# Substitutions in a nanobody designed against cytidine deaminase

Target, cytidine deaminase: MHPEDWQALHDRLLPEAIAAAASAWCPHSEFPVGAALLTADDRVIRGCNVENVSFGLTNCAERSALFSAISQGLAAGSFKGMLVYAPKVPVISPCGACRQVMLELMALDCPVICVGHDPAATRHWTVGKLLPGAFCEF

Starting nanobody, numbered sequentially along the chain: QVQLVESGGGLVQPGGSLRLSCVASGFTSNSYWMNWFRQAPGKEREFVAGVFSKDNFKYYADSVKGRFTVSRDDAKNTVYLQMNSLKPEDTGVYYCKRIDYKERIDLWGQGTQVTVSS

All structures and binding effects here were predicted from computer models, not measured.

## Round 1: Y101->L

The binder's Y101, in CDR3, lay against the target's W25, C26 and P27 and hydrogen-bonded to the backbone of A24 and C26. Y101->L likely disfavored complex formation strongly, so the starting design remained the parent sequence. No reliable binding mode emerged. Leucine has neither a flat ring nor a polar tip, and this target loop probably needed one or both.

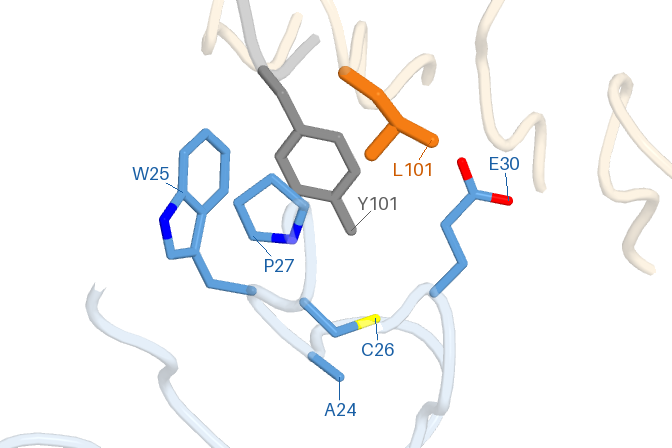
Y101->L beside target A24, W25, C26, P27 and E30, with the old side chain gray, the new one orange and target residues blue. Only one of the repeated predictions is pictured each time, with dashes for its possible hydrogen bonds; the description keeps to bonds found in a majority of the models.

## Round 2: K97->F + Y101->F

In CDR3, K97 hydrogen-bonded to target S23, while Y101 held the A24–P27 loop. The predicted effect of K97->F + Y101->F was much weaker binding, and the pair was dropped. The binder could not be placed with confidence. Both substitutions removed hydrogen-bonding groups, so either could have been responsible.

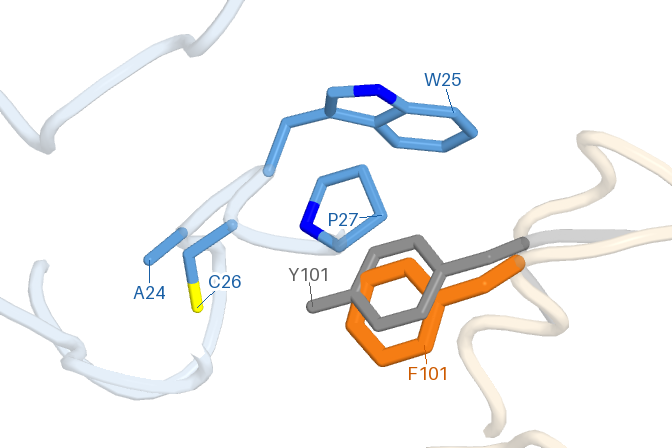
Y101->F overlaid on the parent's pose, near target A24, W25, C26 and P27.

## Round 3: N35->Y

N35, in CDR1, hydrogen-bonded to the backbone of target A22. The binder bearing N35->Y was predicted to engage the target far more tightly and became the parent sequence. Tyrosine packed against A22, while binder F47 lost that contact. Binder W33 also reached target K88, and binder E44 formed a salt bridge with target R46. Covering the small, nonpolar alanine with a ring was apparently worth more than the hydrogen bond.

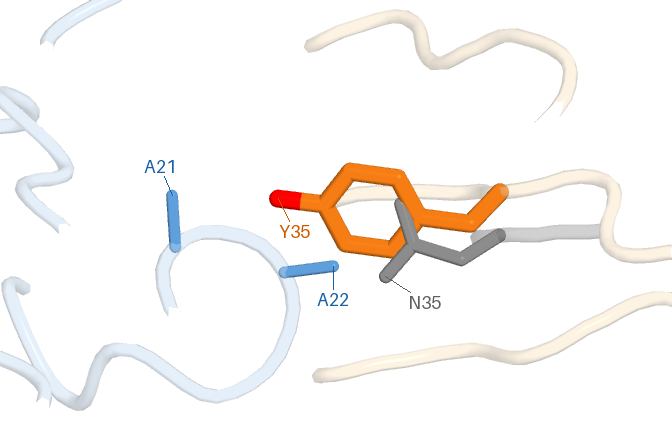
N35->Y next to target A21 and A22.

## Round 4: K54->R

K54, in CDR2, rested against target E30 and formed a salt bridge with it. For the K54->R variant, predicted affinity was lower than the parent's, so lysine stayed. Arginine kept the positive charge and made the same interactions, which left the decline unexplained.

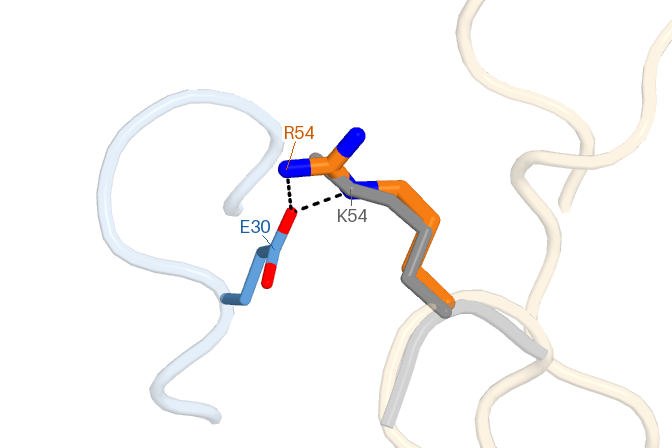
K54->R alongside target E30.

## Round 5: I99->S

I99, in CDR3, sat against target S23 and W25. I99->S likely hindered complex formation severely and was discarded. Serine had no lasting contact with the target, and the framework shifted: binder F47 picked up target A19 and A22, while binder F37 lost A19. A small polar side chain probably left bare the surface that isoleucine had covered.

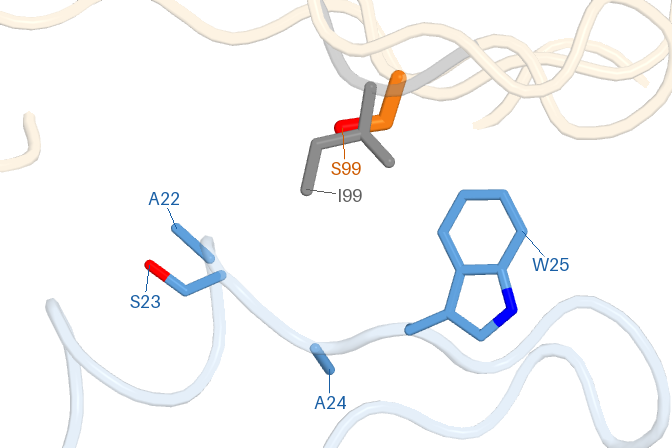
I99->S near target A22, S23, A24 and W25.

## Round 6: Y101->W

In this parent, Y101 packed against target W25, C26 and P27 and hydrogen-bonded to the C26 backbone. The modelled effect of Y101->W was a large loss of binding, so tyrosine was retained. No dependable complex was obtained. Tryptophan is aromatic and can donate a hydrogen bond, but its bulk and differently placed donor may not have fitted.

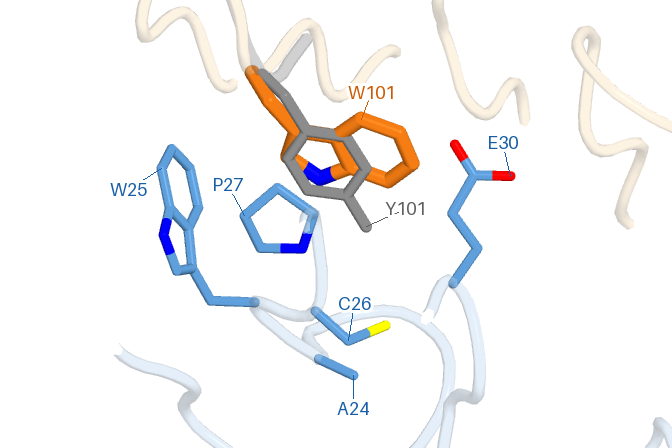
Y101->W with target A24, W25, C26, P27 and E30.

## Round 7: K97->Q

Binder K97 now hydrogen-bonded to both S23 and the A22 backbone of the target. With K97->Q, the binder was expected to engage far less tightly than the parent, which was kept. Its position on the target was uncertain. Glutamine is shorter and neutral, suggesting that lysine's reach or charge mattered at this end of the target helix.

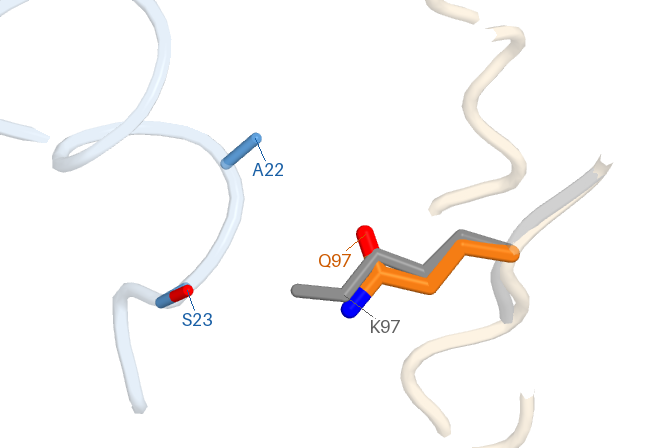
K97->Q superimposed on the parent's pose, beside target A22 and S23.

## Round 8: D106->Q

D106, in CDR3, only grazed target S23. The D106->Q variant had higher predicted affinity and became the parent sequence. Glutamine merely brushed A22 and S23, and binder K54 stopped packing against target E30, so the contacts offered no clear explanation. Removing a negative charge near the helix's carbonyl-rich end may have helped.

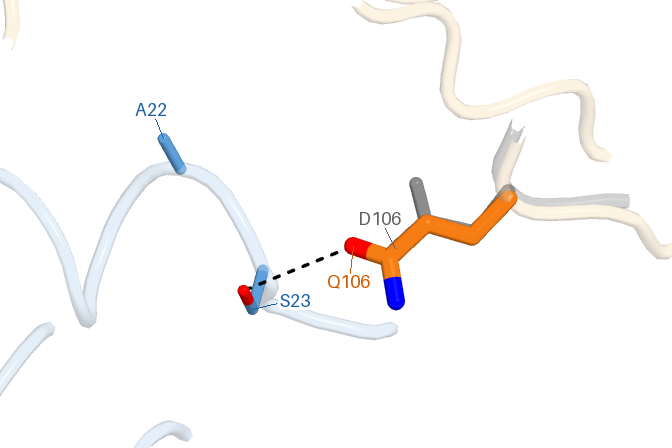
D106->Q close to target A22 and S23.

## Round 9: W33->F

W33, in CDR1, leaned on target P32 and K88. W33->F likely worked strongly against complex formation and was not kept. Phenylalanine contacted target C26 and E30 instead, while binder F52 moved from E30 onto P32 and K88. The smaller ring seemingly could not span the same space, and its neighbor made a poor stand-in.

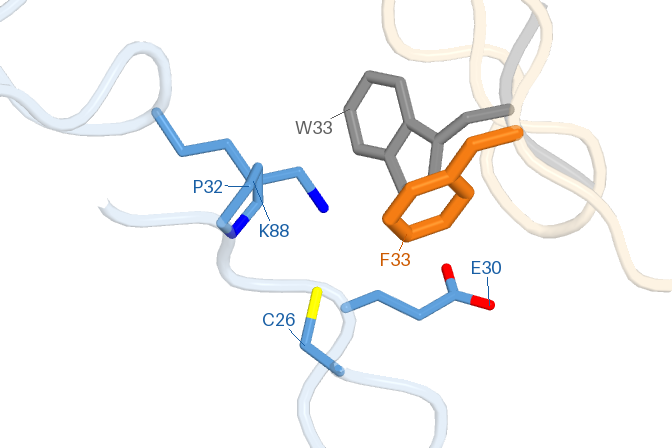
W33->F among target C26, E30, P32 and K88.

## Round 10: Y101->H

Binder Y101 still covered target W25, C26 and P27 and bonded to the C26 backbone. The predicted result of Y101->H was much weaker binding, leaving the parent unchanged. Histidine preserved those interactions and even added a hydrogen bond to target E30, so the contacts did not account for the loss. Together with the earlier replacements, this suggested a site closely matched to tyrosine's size and chemistry.

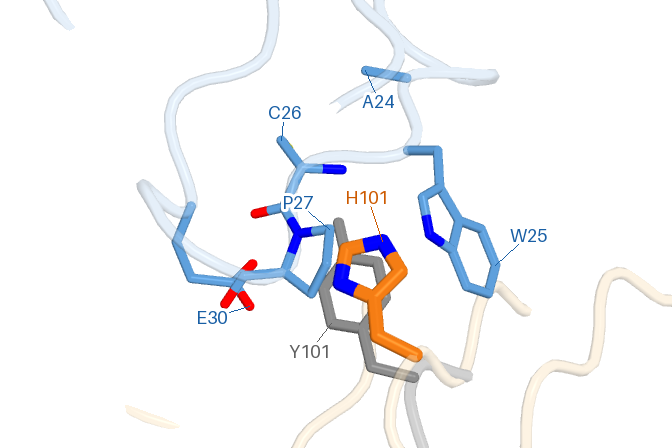
Y101->H beside target A24, W25, C26, P27 and E30.

## Round 11: F52->L + D100->G

F52, in CDR2, packed against target E30, and D100, in CDR3, lightly touched target W25. The binder bearing F52->L + D100->G was predicted to hold the target far less tightly and was set aside. Leucine only skimmed E30 and K88, glycine made no stable contact, and binder Y101 lost its bond to the target's C26 backbone. Reduced packing, a more flexible CDR3, or both could have been the cause.

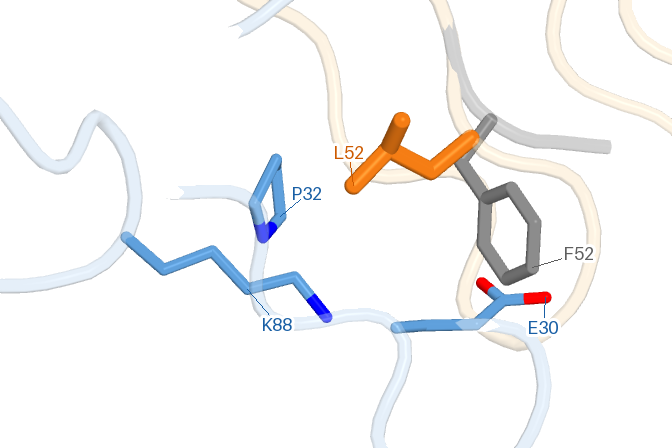
F52->L near target E30, P32 and K88.

## Round 12: Y35->V + F57->Y

Binder Y35 covered target A22, while F57, in CDR2, lay against target P87 and K88. For Y35->V + F57->Y, computed affinity was far below the parent's, and neither was adopted. Valine still touched A22, and the new tyrosine added a hydrogen bond to the P87 backbone. However, the binder lost K54's salt bridge to E30, Y59's packing on Y85 and K97's bond to A22. The interface seemed to have shifted, though neither substitution could be singled out.

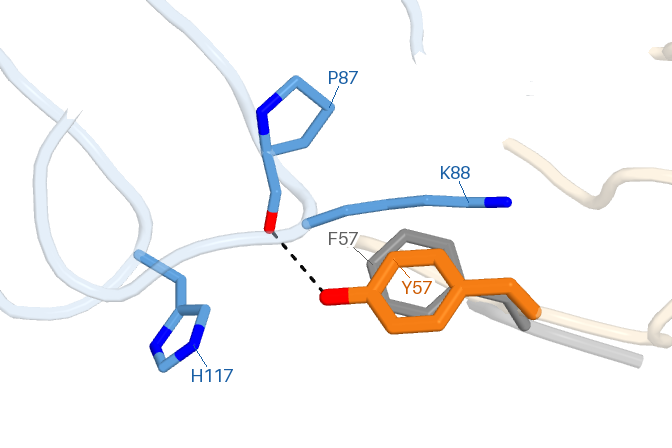
F57->Y with target P87, K88 and H117.

## Round 13: F57->W

This round changed only binder F57, the ring against target P87 and K88. F57->W likely disfavored complex formation by a wide margin, so phenylalanine stayed. Tryptophan kept that packing, reached target H117 and hydrogen-bonded to the P87 backbone, while binder F37 lost target A19. Accommodating a larger ring may have displaced the binder, outweighing the added contacts.

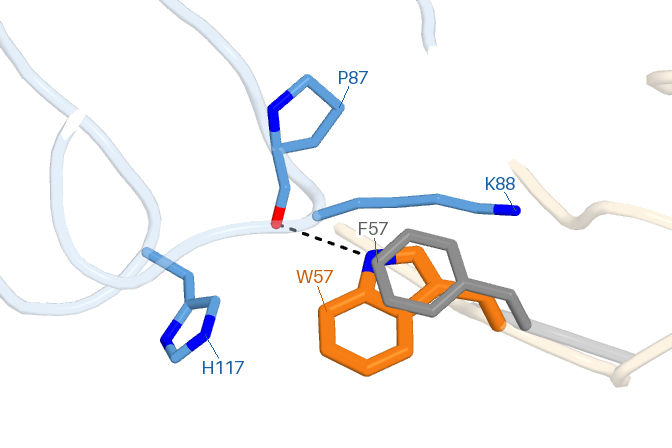
F57->W beside target P87, K88 and H117.

## Round 14: Y101->V + R104->P

In CDR3, Y101 gripped the target's W25–P27 stretch, and R104 also rested on W25. The computed effect of Y101->V + R104->P was far weaker binding, and the parent stood. No trustworthy binding mode was found. Valine lacks tyrosine's ring and hydroxyl, while proline is short and constrains the backbone, so both may have contributed.

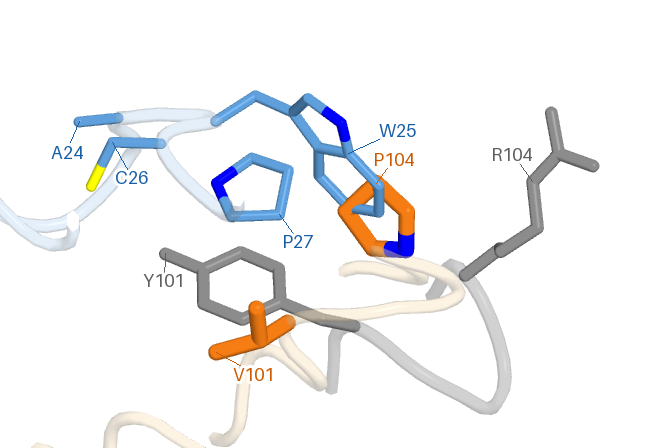
Y101->V + R104->P laid over the parent's pose, near target A24, W25, C26 and P27.

## Round 15: S31->H + K54->R

S31, in CDR1, had no persistent target contact, and binder K54 formed a salt bridge with target E30. The binder bearing S31->H + K54->R was predicted to engage more tightly and became the parent sequence. Histidine packed against target P27 and hydrogen-bonded to E30, while arginine maintained the salt bridge. The new histidine contacts were a plausible reason, since K54->R alone had fared worse. That was in an earlier parent, though, and S31->H was never tested separately.

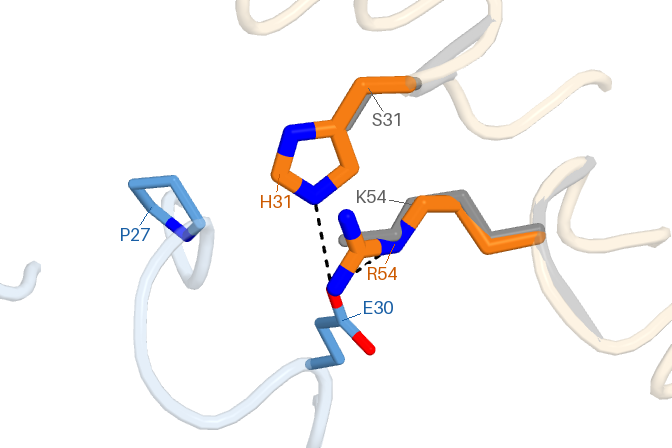
S31->H + K54->R next to target P27 and E30.

## Round 16: Y59->F

Y59, in CDR2, packed against target Y85 and P87. The Y59->F variant had lower predicted affinity than the parent and was not carried forward. Phenylalanine retained that packing, although binder F37 lost target A19. The hydroxyl had no evident bonding partner on the target, so the reason was unclear.

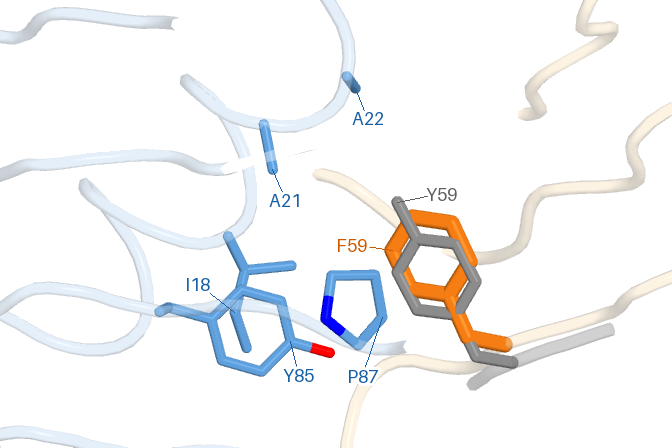
Y59->F with target I18, A21, A22, Y85 and P87.

## The best design and what the target favored

The best design came from round 15 and carried S31->H + N35->Y + K54->R + D106->Q. Its interface was modelled with confidence, and it was predicted to bind far better than the starting nanobody.

Final sequence: QVQLVESGGGLVQPGGSLRLSCVASGFTSNHYWMYWFRQAPGKEREFVAGVFSRDNFKYYADSVKGRFTVSRDDAKNTVYLQMNSLKPEDTGVYYCKRIDYKERIQLWGQGTQVTVSS

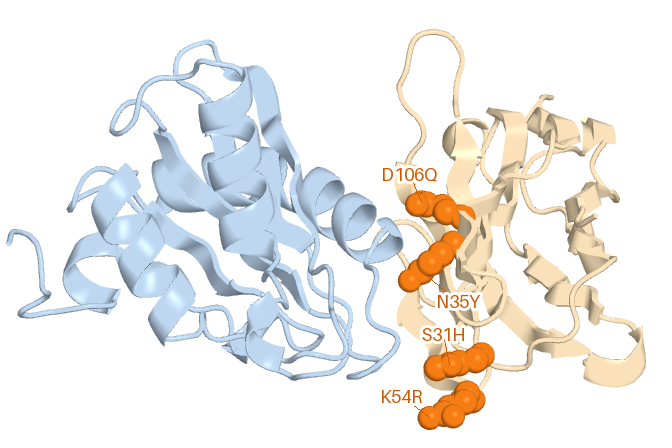
The whole final complex, with the target pale blue, the binder pale orange and side chains that differ from the start as orange spheres.

The predictions favored covering the target's W25–P27 loop with tyrosine at binder position 101, supported by the nonpolar I99 and the long R104 on W25. At the target helix, they favored an aromatic Y35 over A22, K97 bonding to A22 and S23, and neutral glutamine rather than aspartate at 106. Framework F37 and F47 covered the helix's I18, A19 and A22, although neither was varied.

Around target E30, the favored combination was a hydrogen-bonding H31, an aromatic F52 and a positive R54. Target P32, Y85, P87 and K88 suited the binder rings W33, F57 and Y59, with binder D55 pairing with K88.

The predictions argued against replacing binder Y101 or K97, shrinking W33 or I99, enlarging F57, or removing Y59's hydroxyl. Extra hydrogen bonds at 57 or 101 did not rescue those variants, so a side chain's fit appeared to matter more than added contacts.